User: The target is a cystatin-like protein from Galeoidea, possibly a single domain of it: MAAGLRTLLLVSVAAAATRLLQVGAQDDSPMPGGFMPGSSRPVDVNAPEVQKAARAGVDSVNRASNQLFLNKIRRVLKAKEQVVQGMMYRLTVEIGATTCKKRASSVNSDECDFHMTPPHAQTQICKFKVWDRPWLGPMEVVKQNCTVQ

The starting design is a 66-residue minibinder: DEELIAQLKQALRELDAQYAAITAEFDEKFKNPEDPMKLFNQYLAFKEFFWAKKAQIKRQLAEAEQ

Where do they meet?

Model: The structures are models, so every effect on binding described here is a prediction and none is a measurement. Two binder helices lie against the target's Val83 to Met87 stretch and the neighboring Trp135. On the first, Glu14 hydrogen-bonds to target Ser39, Leu15 touches Val83, and Gln18 hydrogen-bonds to the target backbone. On the second, several side chains gather around Trp135, while Lys53 forms a salt bridge with target Glu49.

User: Where does the p.Ala11Glu candidate land relative to the parent, meaning the best design so far?

Model: Below it, by prediction. Ala11, on the first helix, only grazes target Arg41, whereas glutamate forms a salt bridge with it. But the pose shifts, separating binder Glu14 from Gly38 and the Ser39 backbone, and Leu15 from Val83. Those losses may outweigh the new charge pair.

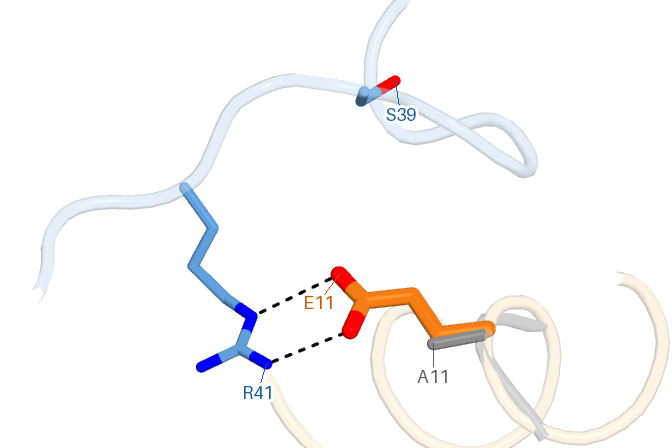
The p.Ala11Glu mutation near target Ser39 and Arg41, with the old side chain gray, the new one orange and target residues blue. Dashes in these pictures mark polar contacts in a single prediction; only those that persist from model to model count as bonds in the text.

User: Is binding enhanced by p.Leu8Trp/p.Gln18Trp?

Model: No, it is predicted to be greatly diminished. On the first helix, Trp8 rests on target Arg41, which leucine hardly reached. Trp18 covers Val83, Gln85, Gly86 and Trp135, but gives up glutamine's backbone hydrogen bonds. The binder moves and Leu15 leaves Val83. The rings may be too bulky, though neither is examined alone.

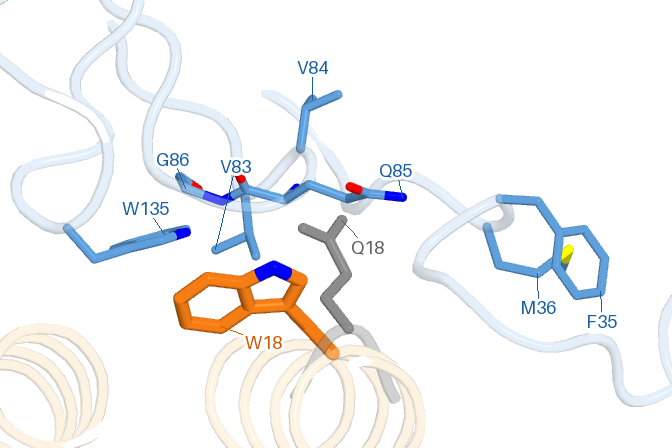
The p.Gln18Trp mutation among target residues including Val83, Gln85, Gly86 and Trp135.

User: Does p.Met37Val/p.Phe50Arg weaken the interaction?

Model: Yes, it is predicted to weaken it severely, and no reliable pose emerges. Both positions are on the second helix, where Met37 has no lasting target contact and Phe50 lies against target Trp135. Putting a charge in that aromatic cluster is the likelier culprit, but valine, a poorer helix former than methionine, could contribute.

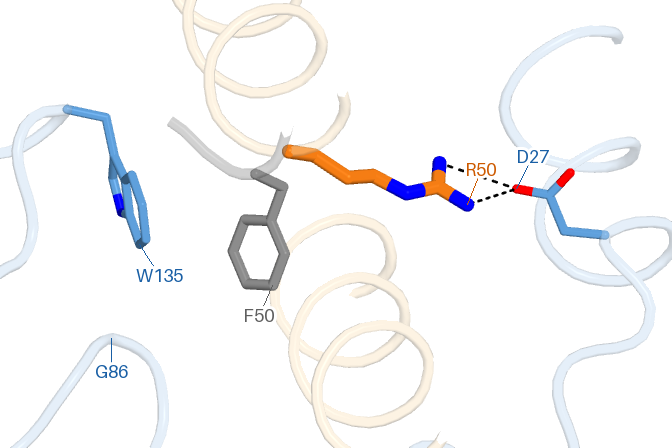
The p.Phe50Arg mutation with target Asp27, Gly86 and Trp135.

User: Is p.Thr23Asn beneficial, detrimental or neutral?

Model: Neutral, in the models. Neither threonine nor asparagine keeps hold of the target from this first-helix position, so the polar swap probably has little to disturb.

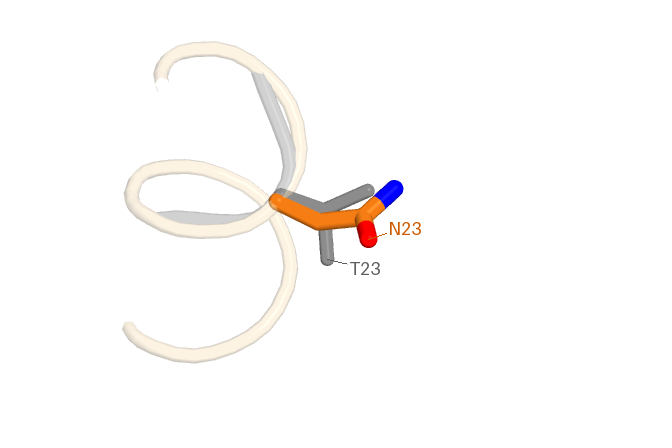
The p.Thr23Asn mutation, with no target residue near enough to draw.

User: How does p.Leu15Gln compare with the parent?

Model: It is predicted to fall below it. Binder Leu15 sits against target Val83, while glutamine only brushes Val83 and Met87. A polar amide seems a poor partner for these hydrophobic side chains.

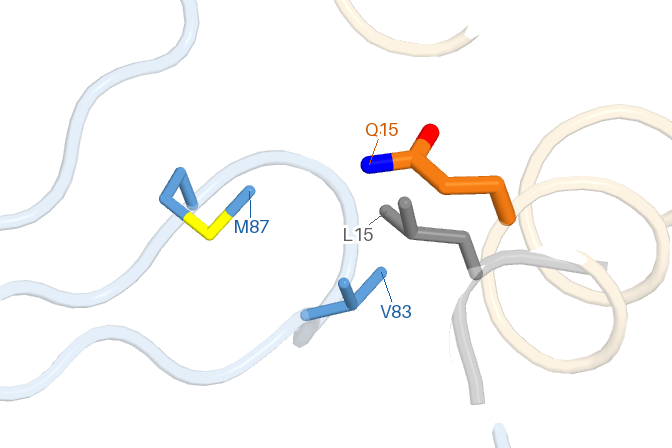
The p.Leu15Gln mutation beside target Val83 and Met87.

User: Does p.Leu15Glu/p.Glu25Lys enhance binding?

Model: No, predicted binding is diminished. Glu15 gives up leucine's contact with target Val83, and Lys25, farther along the first helix, loses glutamate's hydrogen bond to Gln85. The binder adopts a different pose, and either mutation could be responsible.

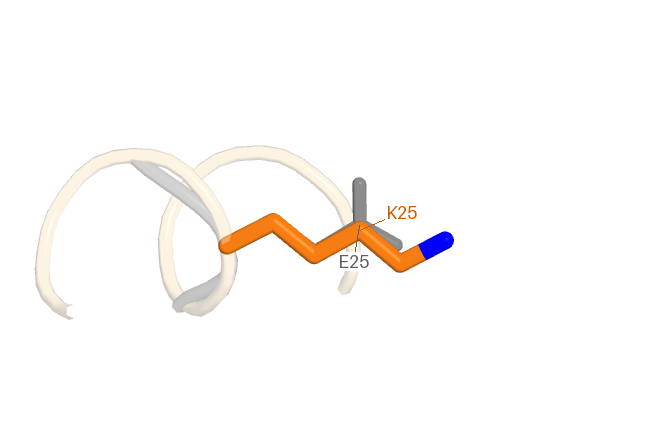
The p.Glu25Lys mutation, with no target residue within drawing range.

User: Is the interaction weakened by p.Gln7Tyr/p.Gln60Trp?

Model: Yes, the models weaken it sharply. These glutamines, one on each helix, barely reach target Arg41. Tyr7 instead contacts and hydrogen-bonds to Phe35 and Met36, and Trp60 meets Pro30, Met31 and Pro32. As the pose moves, binder Glu14 and Gln18 lose hydrogen bonds to the target backbone. The new aromatic contacts may draw the binder out of its seat.

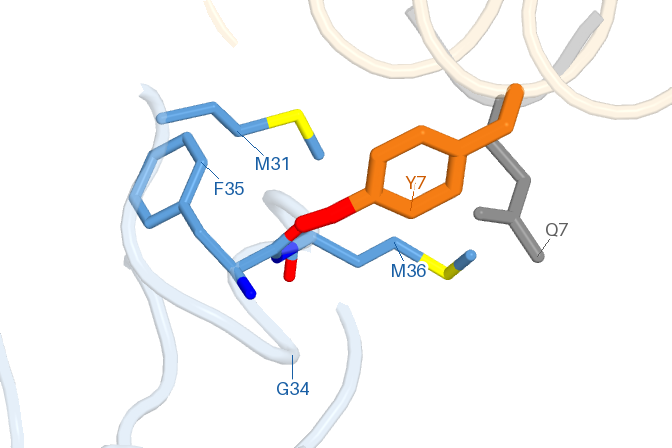
The p.Gln7Tyr mutation near target Met31, Gly34, Phe35 and Met36.

User: Which label fits p.Phe46Trp: beneficial, detrimental or neutral?

Model: Neutral is the prediction. Either ring on the second helix leans on target Trp135. The pose shifts and binder Leu15 and Gln18 lose contacts, with no net cost; the contacts do not explain why.

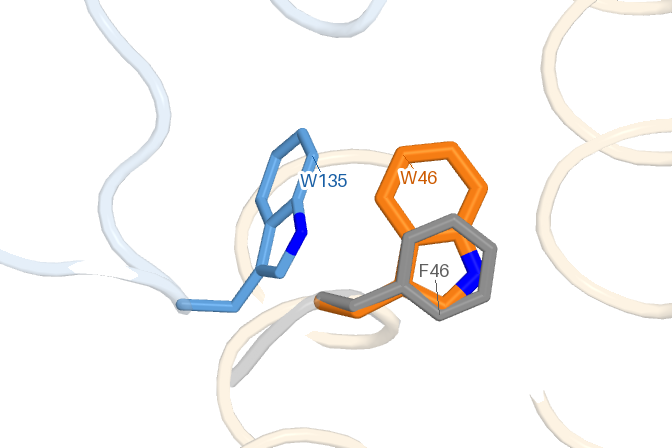
The p.Phe46Trp mutation next to target Trp135.

User: Where does p.Ile22Met land against the parent?

Model: Above it, in predicted binding, so it becomes the parent. Ile22, on the first helix, touches target Gln85 and Trp135. Methionine keeps both and adds Phe35, while a pose shift settles binder Glu14 against Ser39. A longer, unbranched hydrophobic chain plausibly fits this space better.

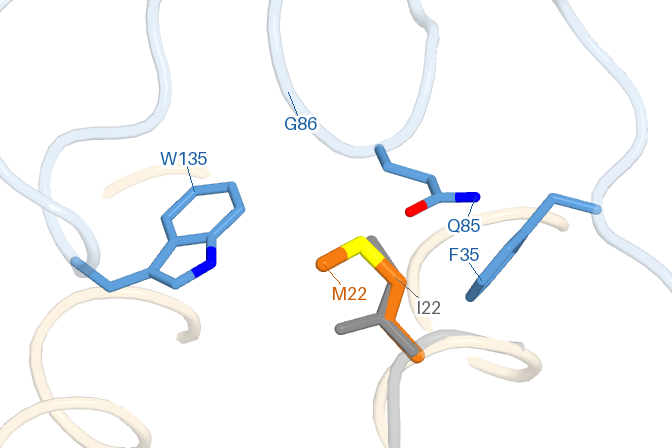
The p.Ile22Met mutation among target Phe35, Gln85, Gly86 and Trp135.

User: With Met22 in place, is binding enhanced by p.Ala11Glu?

Model: No, it is expected to drop steeply. Glutamate again turns alanine's glancing touch on target Arg41 into a salt bridge, and again the binder moves. Its Met22 and Glu25 lose Phe35, and Glu14 eases away from Ser39. On both parents, the bridge appears to come at the expense of the wider fit.

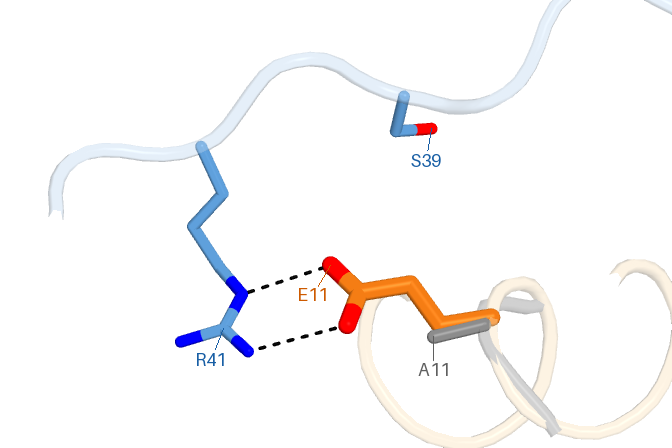
The p.Ala11Glu mutation in the Met22 design, near target Ser39 and Arg41.

User: Does p.Ala45Lys weaken the interaction?

Model: No, the modeled interaction is essentially unaffected, despite a pose shift. Alanine and lysine both touch target Trp135 from the second helix. Lysine's carbon chain can probably lie along the ring while its charge stays in water.

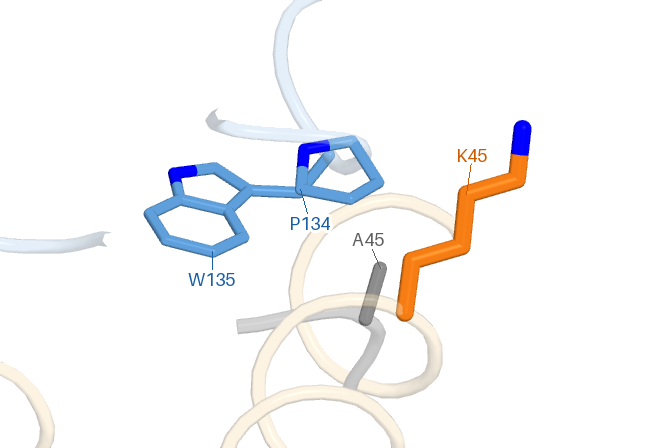
The p.Ala45Lys mutation beside target Pro134 and Trp135.

User: Would you call p.Lys53Met beneficial, detrimental or neutral?

Model: Strongly detrimental, by prediction. On the second helix, Lys53 pairs with target Glu49, hydrogen-bonds to Tyr89 and rests on Met87. Methionine keeps Met87 and adds Val83, but loses both polar links, and the pose shifts. The charged tip seems to matter more than extra hydrophobic contact.

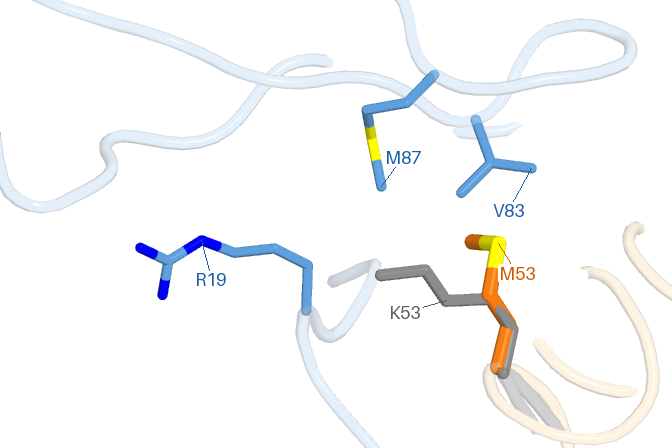
The p.Lys53Met mutation with target Arg19, Val83 and Met87.

User: Where does p.Gln18Met/p.Phe49Trp stand relative to the parent?

Model: It is predicted to stand above it and becomes the new parent. Met18 keeps glutamine's contact with target Val83 but loses Val84 and the backbone hydrogen bonds. On the second helix, Trp49 retains phenylalanine's contacts with Gly86, Pro134 and Trp135, though not Met87. In the shifted pose, binder Gln7 meets Arg41, Glu14 meets Val83, and Glu25 hydrogen-bonds to Gln85. A better hydrophobic fit may offset the lost bonds, but neither mutation can be credited separately.

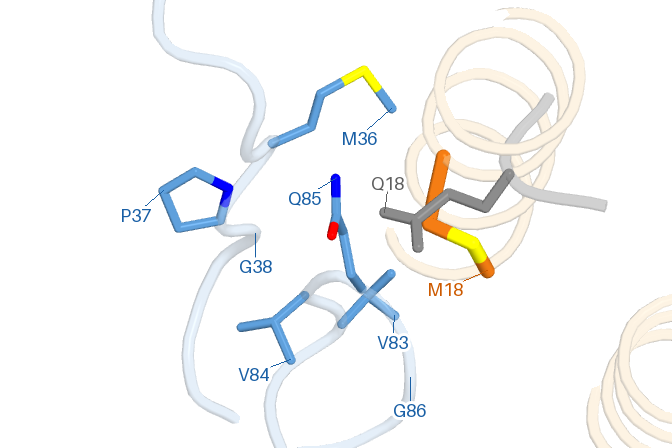
The p.Gln18Met mutation between target Met36 to Gly38 and Val83 to Gly86.

User: Is binding enhanced by p.Leu15His/p.Trp49Val?

Model: No, predicted binding falls drastically, with no dependable pose. The pair removes both the leucine on target Val83 and the ring spanning Gly86, Pro134 and Trp135. Histidine is more polar and valine much smaller, so both hydrophobic patches may suffer, in unknown proportions.

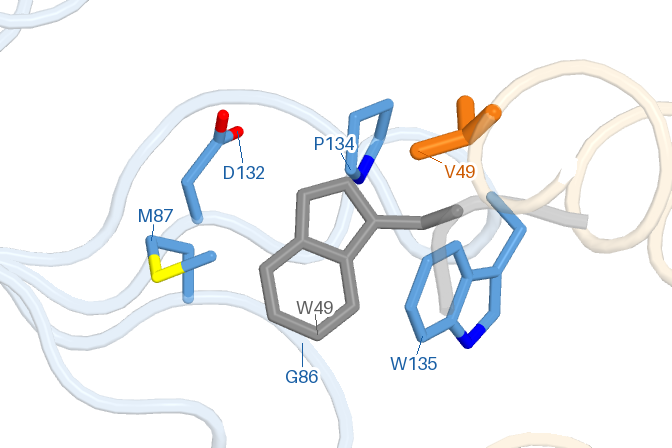
The p.Trp49Val mutation near target Gly86, Met87, Asp132, Pro134 and Trp135.

User: Does p.Gln7Glu loosen the interaction?

Model: No, it is computed to be about the same. Gln7 rests on target Arg41, while glutamate only skims Arg41 and Pro42 and forms no salt bridge. A shift brings binder Ala17 and Met18 onto Phe35, perhaps compensating.

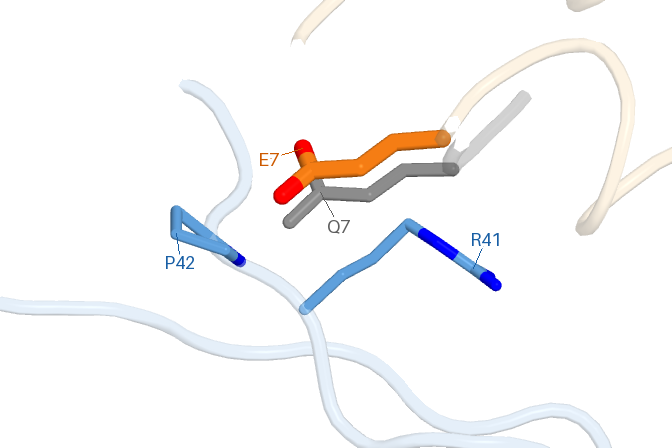
The p.Gln7Glu mutation by target Arg41 and Pro42.

User: Choose a label for p.Gln10Glu: beneficial, detrimental or neutral.

Model: Neutral, as modeled. The pose shifts, but neither side chain at this first-helix position has a persistent target contact, so the added charge probably faces water.

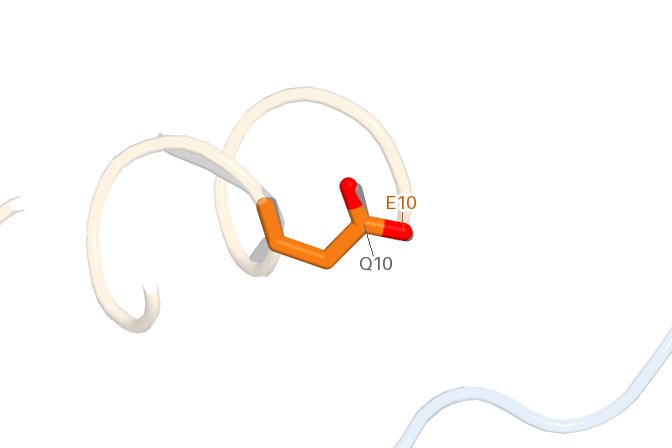
The p.Gln10Glu mutation, with no target residue close enough to show.

User: Where does p.Phe26Ile land relative to the parent?

Model: On par, in the predictions. By now Phe26, on the first helix, only grazes target Trp135, and isoleucine makes no steady contact. So marginal a touch seems dispensable.

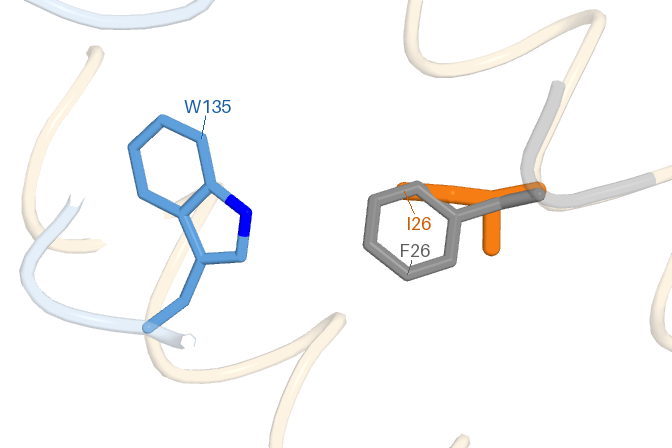
The p.Phe26Ile mutation near target Trp135.

User: Does p.Leu15Lys/p.Phe46Leu enhance binding?

Model: No, it is predicted to be much diminished. Leu46 still touches target Trp135 as phenylalanine did, but Lys15 only brushes Val83 and Met87 instead of sitting on Val83. The binder shifts, with Gln7 losing Arg41 and Lys53 losing Met87. This fits the other polar replacements of Leu15, although losing the ring at 46 may add to the cost.

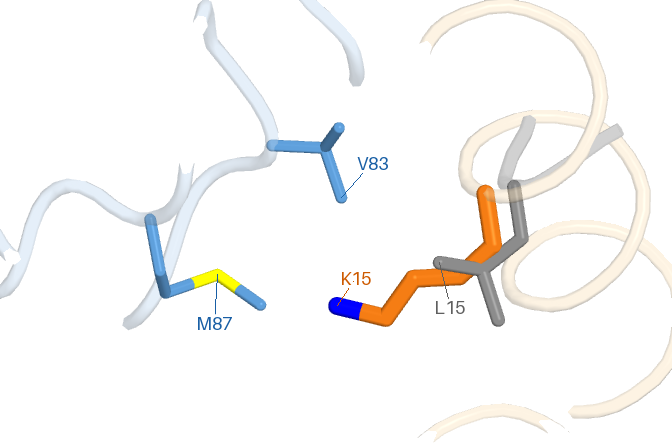
The p.Leu15Lys mutation beside target Val83 and Met87.

User: Which design is best overall?

Model: The one carrying p.Gln18Met/p.Ile22Met/p.Phe49Trp. It is predicted to bind far better than the starting design, and its interface is modeled with confidence.

Its sequence is: DEELIAQLKQALRELDAMYAAMTAEFDEKFKNPEDPMKLFNQYLAFKEWFWAKKAQIKRQLAEAEQ

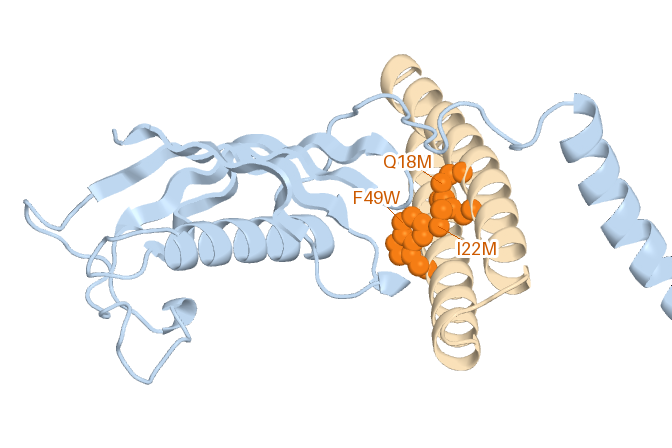
The final complex, with the target pale blue, the binder pale orange and side chains changed from the start as orange spheres.

User: What does this target want from a binder?

Model: The predictions favor hydrophobic cover for two target patches. At Val83, that means binder Leu15, with Met18 alongside. Around Trp135, it means flexible Met22, an aromatic at 46 and a large ring at 49, though Trp49 shows its advantage only together with Met18. Phe50 is probably worth keeping too.

Around that core, they favor a positively charged Lys53 facing target Glu49, and the best design retains hydrogen bonds from Glu14 to the Ser39 backbone and from Glu25 to Gln85. Binder positions 7, 10, 23, 26 and 45 each tolerate the single substitution examined.

They disfavor polar or charged residues at binder position 15, glutamate in place of the small Ala11, and an uncharged methionine at 53. Paired aromatics at 8 and 18 or at 7 and 60 also fare poorly, as do the candidates containing Arg50 or Val49. A new contact appears to help only when the rest of the binder stays well seated.